The target is a LysR family transcriptional regulator from Pseudomonas viridiflava.

Target sequence: MINHPQHKKYFAMRRLNLNHLHTFSLVIAHGSFSAAAERLHLTQPAVSLQVRQLEDQLNLRLIERVGKRLKPTSAGGALLQHISRTAAVVEDTLL

Starting antibody Fv, numbered sequentially along each chain: VH: EVQLVQSGAEVKKPGDSLKISCKGSGYTFTDFFIGWVRQKPGKGLEWMGIIFVEYSVKRYSPSSLGQVSISVDKSISTAYLQWSSLKASDTAMYYCARTGEDEDTDSITGAFEYWGQGTLVTVSS VL: QSVLTQPPSVSAAPGQKVTISCSGSNSNIGRNYVSWYQQLPETAPKLLIYENNKRPSGIPDRFSGSKSGTSATLGITGLQTGDEADYYCGTEGFFGRAGVFGTGTKVTVL

Predicted starting complex, target first:
């Protein structure tokens, strides 16, 4: 087993979890961890953990915790555009 | 009071460009999605796409992707639907709509709660 | 391209109940919340039901919604002549998935 610090980080980056991306997109769409959790049939702590794991994996903050609703950071906004474009292309292909 | 006011009716020819508008008032424009819904003559509602205003992040339906462009100008609280080259099949009523809010969870819903009056676009030769 | 299937029309006498079905699939209704819209002649749609069964402020409780599996239902009790309109179901659309509307149902009050 090769336990090299760069290998560990590299493997984490290669294994982006599509469920975590989806969870992130729902949190932002609703502006709420609890609303996203309801739609995913998950607990709010589970949703928060999935977003935190995504942030750790990317080494980027994706959400700002200010005001009435959760909002994306600049990096979070850029990721949302890619999530949205990729999902639209896949949906168009399947139809 | 939340209001969405759309630009006036348009009569165009195939190949024309067009940009129609939807001005929001009575709420914080950047806090919600604006969606566009098409209704061809005598037909049902068709979901075209949405934009989350604050970040200008868009999602199109498969039939709208690559066919129209959704955009916003936050400085004047206005969303746009734009064609570079209209077709006769683009003849329809176009509605803009804002997503709703669930006051219990203080979250954005995925339903269209407020609607503009519609913009009739007629494309004929 | 995807569409939710509704009956083309339903009718009943004033004071009666009508139900409108909305049939979809696991990929739309099965995974998403359902909303219902009323469109009176020559007007913009109006939201009646969101998140399967919730009413926005100002919608009377004689309008009700439910969802089971891949189908949803709008119920209208105490039917009034002012309820004569087209009714559409729809699913939520966000970054990961486009929304879709049903084919529409014309309600006729006899």
């Amino acid at each position: 087993m090769i336990n090299h610090p760069q290998h560990k980080k590299y493997f984490a980056m290669r294994r982006l979890n599509l469920n975590h991306l989806h969870t992130f997109s729902l949190v932002i769409a609703h502006g709420s961890f609890s609303a996203a959790a309801e739609r995913l049939h998950l607990t709010q702590p589970a949703v928060s953990l999935q977003v935190r794991q995504l942030e750790d994996q990317l080494n980027l903050r994706l959400i700002e915790r200010v005001g009435k609703r959760l909002k994306p950071t600049s990096a979070g906004g850029a990721l949302l555009q890619h999530i949205s474009r990729t999902a639209a292309v896949v949906e168009d292909t399947l139809l | 009071e939340v209001q969405l006011v759309q630009s006036g009716a348009e009569v165009k020819k195939p190949g024309d460009s067009l940009k129609i508008s939807c001005k929001g008032s009575g709420y914080t424009f950047t806090d919600f999605f604006i969606g566009w819904v098409r209704q061809k003559p005598g037909k049902g509602l068709e979901w075209m796409g949405i934009i989350f205003v604050e970040y200008s992040v868009k999602r199109y339906s498969p039939s709208s992707l690559g066919q129209v462009s959704i955009s916003v100008d936050k400085s004047i609280s206005t969303a746009y639907l734009q064609w570079s080259s209209l077709k006769a099949s683009d003849t329809a009523m176009y509605y803009c709509a804002r997503t709703g809010e669930d006051e219990d969870t203080d979250s954005i819903t995925g339903a269209f709660e407020y609607w503009g009056q519609g913009t009739l676009v007629t494309v004929s030769s | 391209q995807s569409v939710l299937t509704q009956p083309p029309s339903v009718s009943a006498a004033p004071g009666q109940k009508v139900t409108i079905s909305c049939s979809g699939s696991n990929s739309n209704i099965g995974r998403n919340y359902v909303s219902w819209y009323q469109q009176l002649p020559e007007t913009a749609p109006k939201l009646l039901i969101y998140e399967n069964n919730k009413r926005p402020s100002g919608i009377p409780d004689r309008f009700s919604g439910s969802k089971s599996g891949t189908s949803a239902t709008l119920g209208i009790t105490g039917l009034q002549t002012g309820d004569e309109a087209d009714y559409y179901c729809g699913t939520e659309g966000f970054f990961g998935r486009a929304g879709v509307f049903g084919t529409g149902t014309k309600v006729t009050v006899l």

The structures and binding outcomes here are all computed predictions, with no measurements behind them.

The first mutant combines heavy-chain E54W, V57D and R59H in CDR-H2. E54 forms a salt bridge with the target's K71, V57 rests against its L80 and Q81, and R59 lies along its S84, A87 and A88 while pairing with E91. When it comes to this trio, predicted binding gets much worse, and no reliable pose emerges. Removing two charge pairs and putting a carboxylate beside a leucine could each hurt, but their effects can't be separated.

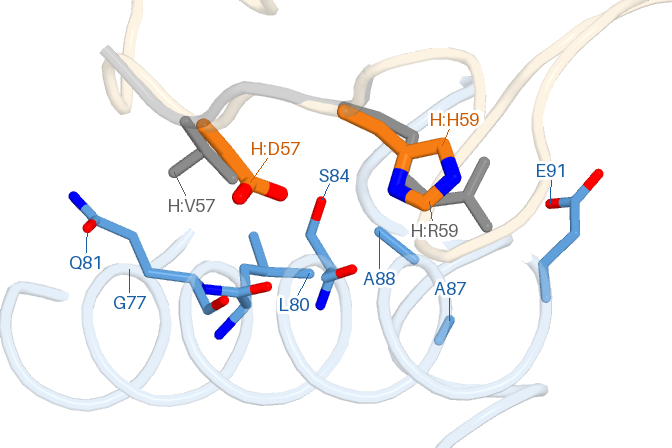
Heavy-chain V57D and R59H, overlaid on the earlier pose near the target's L80, Q81, S84 and E91, with old side chains gray, new ones orange and target residues blue. Throughout, dashed lines are the polar contacts of just the one model drawn; the text counts only contacts that most of the models share.

Light-chain F95M replaces a CDR-L3 ring that nestles among the target's S25, I28, A29 and L80. It is expected to weaken binding sharply compared with the starting design, and the complex can't be placed with confidence. Methionine is also hydrophobic, so this patch probably needs the breadth and rigidity of a ring.

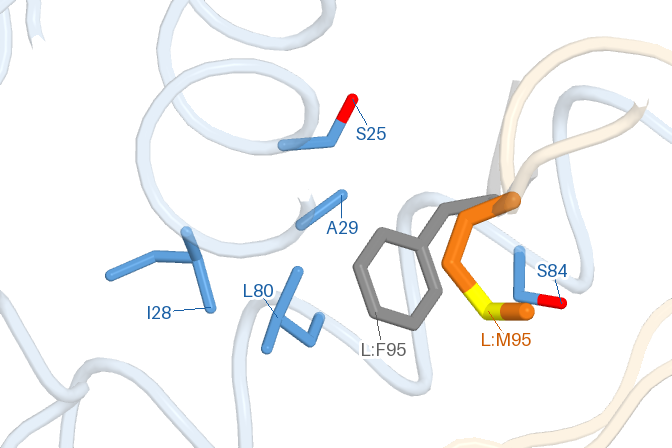
Light-chain F95M with the target's S25, I28, A29, L80 and S84.

Next come heavy-chain D31N, F33L and G110L. In CDR-H1, D31 pairs with the target's K71 and makes a backbone hydrogen bond to R69, while F33 leans on A29. In CDR-H3, G110 only grazes the target's R39. I'd call this set a predicted winner, and all three substitutions carry forward.

N31 keeps the hydrogen bond but loses the salt bridge, L33 hardly reaches A29, and L110 now covers A29 and H30. The target's R39 also trades a salt bridge with light-chain E51 for contacts with light-chain N32, E92 and F94. The leucine at 110 may fill space that glycine leaves empty, though this mutant can't assign credit.

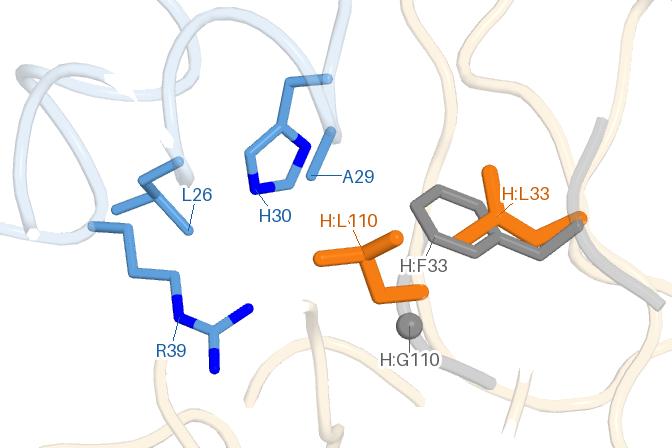
Heavy-chain G110L and F33L with the target's L26, A29, H30 and R39.

Light-chain N32L changes the CDR-L1 asparagine that now hydrogen-bonds to the target's R39. Here, modelled binding gets worse than in the best design so far. Leucine just brushes R39, and light-chain E92 and F94 lose their contacts with it, although light-chain R31 gains a backbone bond. A nonpolar side chain is probably a poor neighbor for the arginine's charged tip.

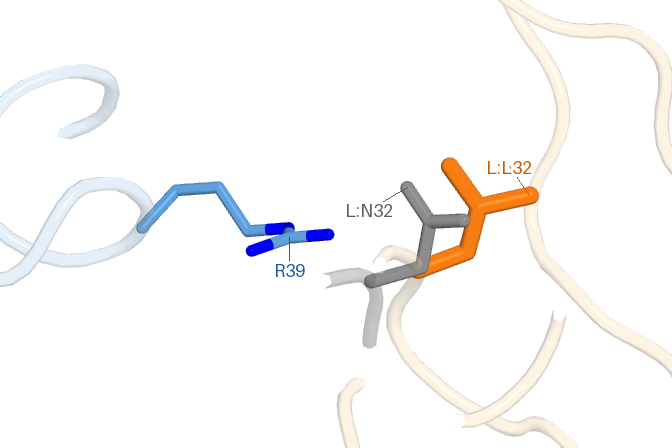
Light-chain N32L beside the target's R39.

Another mutant pairs light-chain N32F with G96I. N32 holds that same hydrogen bond, and G96, in CDR-L3, skims the target's H22, S25, A87 and E91. The pair is expected to weaken binding considerably. F32 makes only glancing contact with H22 and R39. I96 presses against H22 and I83, while nearby light-chain F94 loses A29. The lost hydrogen bond, a displaced loop or both could be responsible.

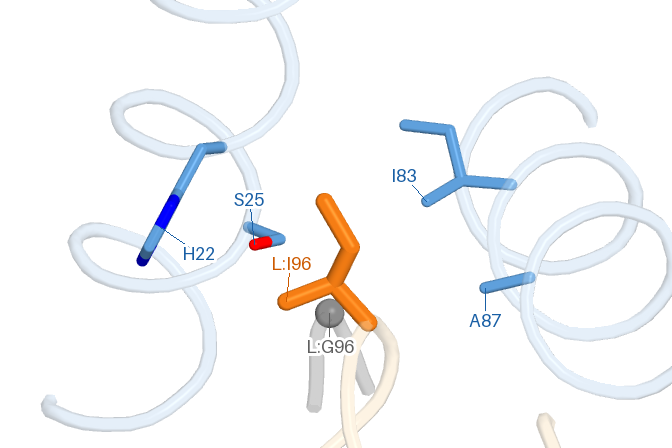
Light-chain G96I with the target's H22, S25, I83 and A87.

Light-chain G96D alters that lightly touching glycine alone. I'd call it a heavy loser for predicted binding, with no dependable pose. The loop may need glycine's small size or backbone freedom, and an acid near the target's E91 could add repulsion.

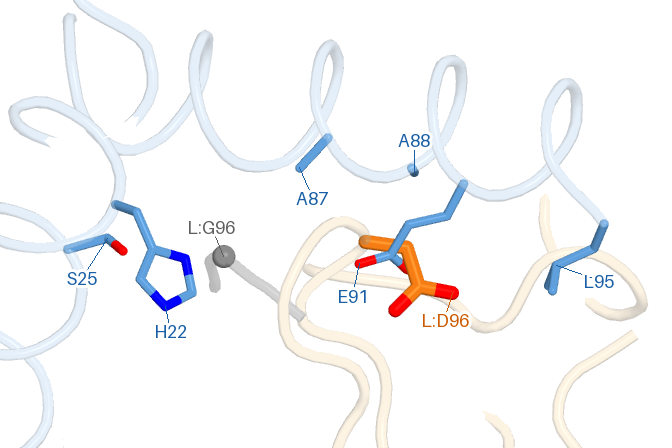
Light-chain G96D, overlaid on the earlier pose near the target's H22, S25, A87 and E91.

Heavy-chain N31D, Y55E and L110G arrive together. N31 has its backbone bond to the target's R69, Y55 lies against P72, and L110 covers A29 and H30. With these three, computed binding falls steeply and the pose becomes uncertain. Stripping away two packing side chains is a plausible cause, but no single substitution can be blamed.

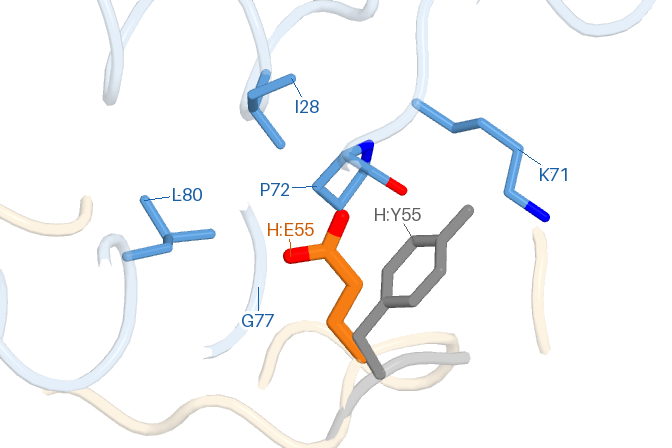
Heavy-chain Y55E, overlaid on the earlier pose near the target's I28, K71, P72, G77 and L80.

The next mutant joins heavy-chain L110F to light-chain Y33D. L110 sits on the target's A29 and H30, while Y33 lies against R39 and hydrogen-bonds to its backbone. The combination is expected to weaken binding greatly. Yet F110 extends to L26, and D33 forms a salt bridge with R39. Light-chain N32 and F94 both let go of R39, which may matter, but the contacts don't readily explain so large a drop.

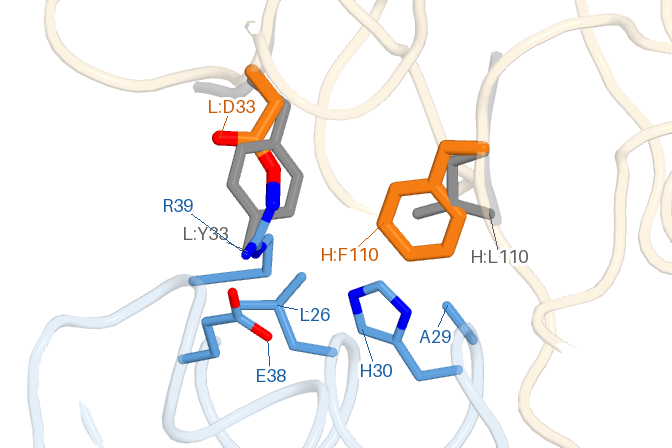
Heavy-chain L110F and light-chain Y33D with the target's L26, A29, H30, E38 and R39.

Light-chain N32D and Y33Q change two neighbors that both hydrogen-bond to the target's R39, with Y33 also packing against it. I'd call this pair about neutral for predicted binding, so it isn't kept. D32 makes a salt bridge with R39, and Q33 preserves the packing without the backbone bond. Gains and losses may cancel, and tyrosine appears replaceable, at least alongside D32.

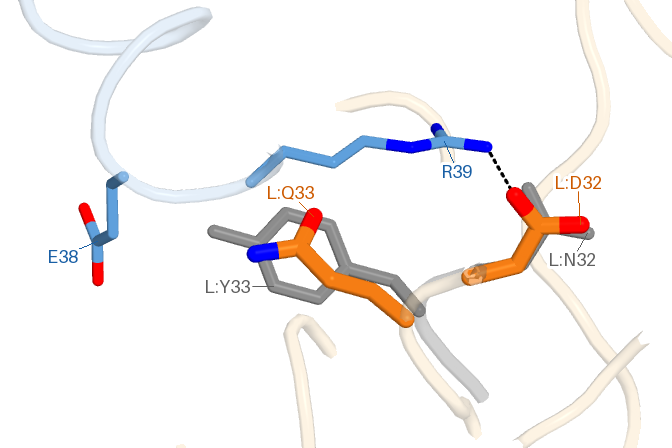
Light-chain Y33Q and N32D with the target's E38 and R39.

Heavy-chain F52Y is combined with light-chain G96D. F52, in CDR-H2, touches the target's I28, and G96 grazes H22, S25, A87 and E91. For this pair, predicted binding gets much worse, without a trustworthy pose. G96D does that alone, so we learn little about the added hydroxyl at 52.

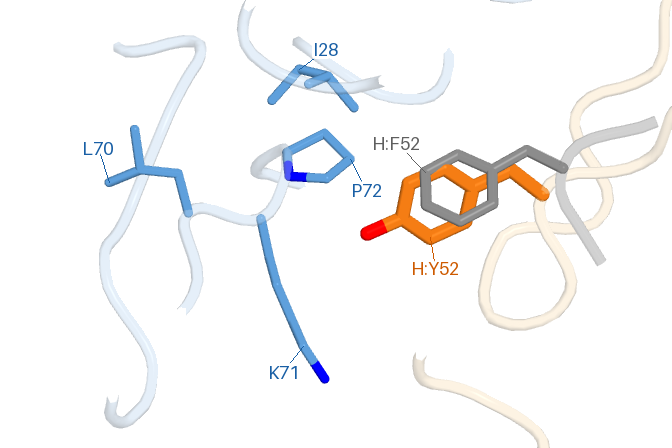
Heavy-chain F52Y with the target's I28, L70, K71 and P72.

Heavy-chain N31D, on its own, returns to the starting residue at a position whose backbone hydrogen-bonds to the target's R69. It is expected to improve binding, and it joins the best design so far. D31 gives up that bond and recovers the salt bridge with K71, suggesting that charge pairing is worth more here. This also implies that the earlier gain comes from heavy-chain F33L, G110L or both, and that the loss seen with Y55E and L110G lies with one or both of those.

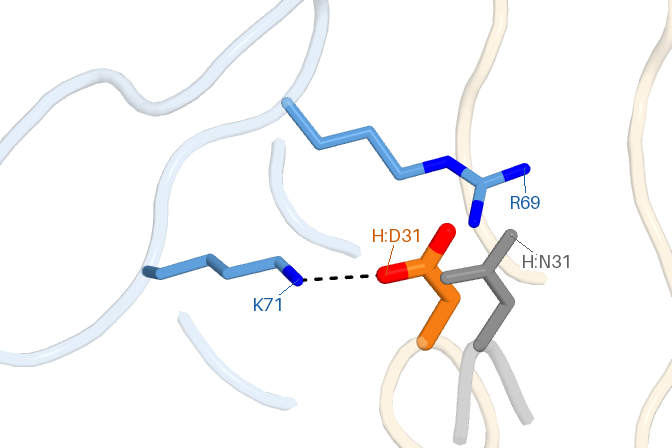
Heavy-chain N31D with the target's R69 and K71.

Now take heavy-chain V57Y with light-chain E92D and A98K. V57 contacts the target's L80 and Q81, E92 makes a backbone hydrogen bond to R39, and A98 only just reaches E91. I'd call the set a big loser in the prediction. Y57 keeps L80 alone, D92 scarcely meets R39, and K98 finds no lasting partner. Heavy-chain F52 also loses P72, and R59 loses A87 and A88. Perhaps the bulky tyrosine nudges CDR-H2 away, though the light-chain changes could contribute.

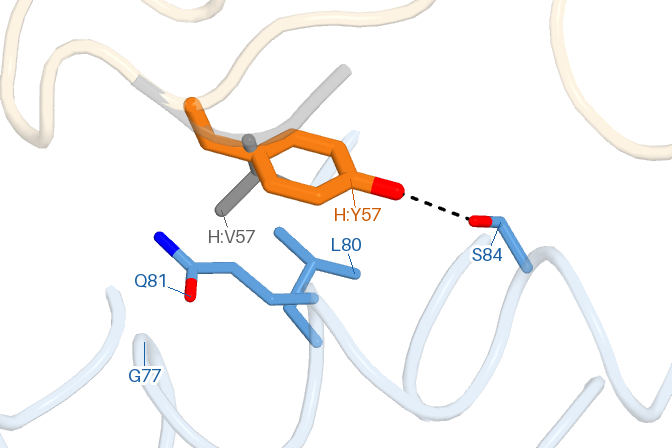
Heavy-chain V57Y with the target's G77, L80, Q81 and S84.

Heavy-chain D31Y and F52I replace the aspartate paired with the target's K71 and a ring now resting on P72. When it comes to these two, modelled binding gets worse. Y31 lies against R69, and I52 makes only faint contact with I28 and L80. New contacts from heavy-chain Y55, R59 and P62 apparently don't make up for the lost salt bridge and ring packing.

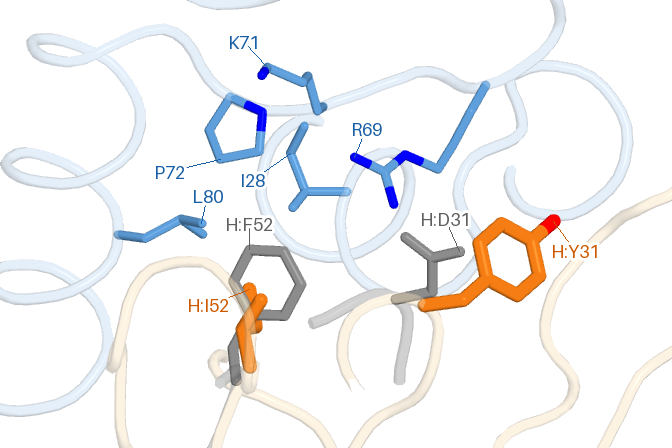
Heavy-chain D31Y and F52I with the target's I28, R69, K71, P72 and L80.

Heavy-chain E54D and Y55F are both small changes. In the best design so far, E54 has no consistent target contact, while Y55 lies over the target's P72, S74 and G77 and hydrogen-bonds to the P72 backbone. The pair is expected to improve binding, and both substitutions are kept.

D54 forms a salt bridge with K71. F55 loses the hydroxyl's bond but adds packing on T73 and a backbone hydrogen bond to Q81. Light-chain F94 and F95 both gain S25, although light-chain E92 and F94 release R39. The shorter acid may be better placed, and the plain ring may seat more closely, but neither is tested alone.

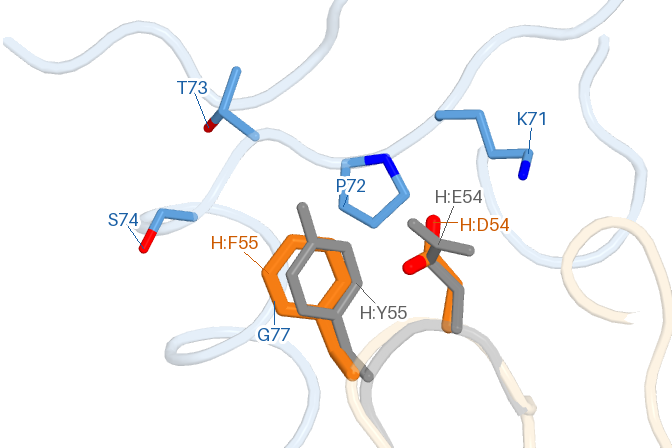
Heavy-chain Y55F and E54D with the target's K71, P72, T73, S74 and G77.

Heavy-chain V57T comes with light-chain N32S and G96S. V57 still sits against the target's L80 and Q81, whereas N32 now only brushes R39 and G96 brushes A87. I'd call this a large predicted loss, with no convincing pose, so nothing carries forward. A hydroxyl beside L80 or a side chain at 96 could be the trouble, and N32S can't be excluded.

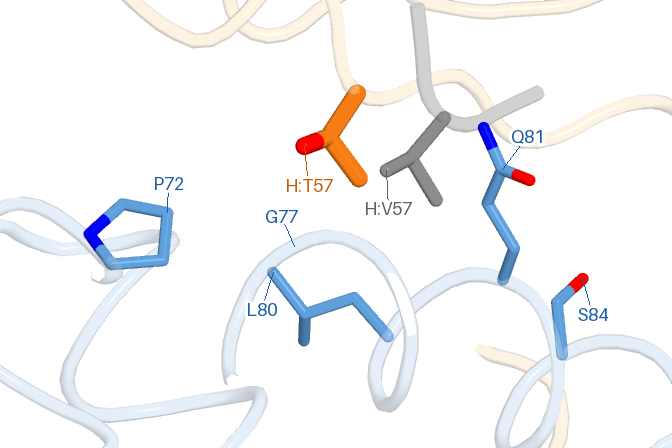
Heavy-chain V57T with the target's P72, G77, L80, Q81 and S84.

The best design overall differs from the start by heavy-chain F33L, E54D, Y55F and G110L. It is predicted to bind far better, with a confidently modelled interface.

Its sequence: VH: EVQLVQSGAEVKKPGDSLKISCKGSGYTFTDFLIGWVRQKPGKGLEWMGIIFVDFSVKRYSPSSLGQVSISVDKSISTAYLQWSSLKASDTAMYYCARTGEDEDTDSITLAFEYWGQGTLVTVSS VL: QSVLTQPPSVSAAPGQKVTISCSGSNSNIGRNYVSWYQQLPETAPKLLIYENNKRPSGIPDRFSGSKSGTSATLGITGLQTGDEADYYCGTEGFFGRAGVFGTGTKVTVL

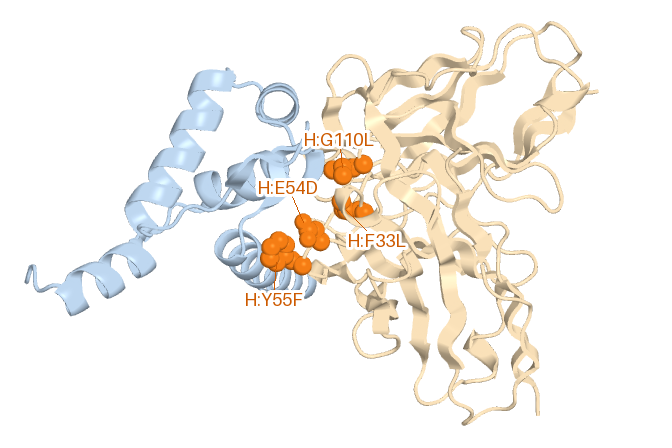
The whole final complex, with the target pale blue, the binder pale orange and side chains that differ from the start as orange spheres.

For this target, the predictions favor a hydrophobic center ringed by matched charges. The helical patch around the target's S25, I28, A29 and H30 takes light-chain F94 and F95 and heavy-chain I108 and L110, with the clearest evidence for the ring at light-chain 95. The target's P72 takes rings at heavy-chain 52 and 55, and its L80 suits the compact heavy-chain V57, though these three positions are only changed alongside others.

Around that center, the favored design offers aspartates at heavy-chain 31 and 54 to the target's K71, and heavy-chain E101 to its R69. Heavy-chain R59 answers the target's E91, and light-chain K54 answers E38.

The predictions argue against methionine at light-chain 95 and leucine at light-chain 32, where a polar residue seems preferable beside the target's R39. They also favor keeping glycine at light-chain 96, since every mutant that replaces it fares much worse. Finally, an added salt bridge is no guarantee: neither mutant that places an aspartate against R39 in CDR-L1 improves predicted binding.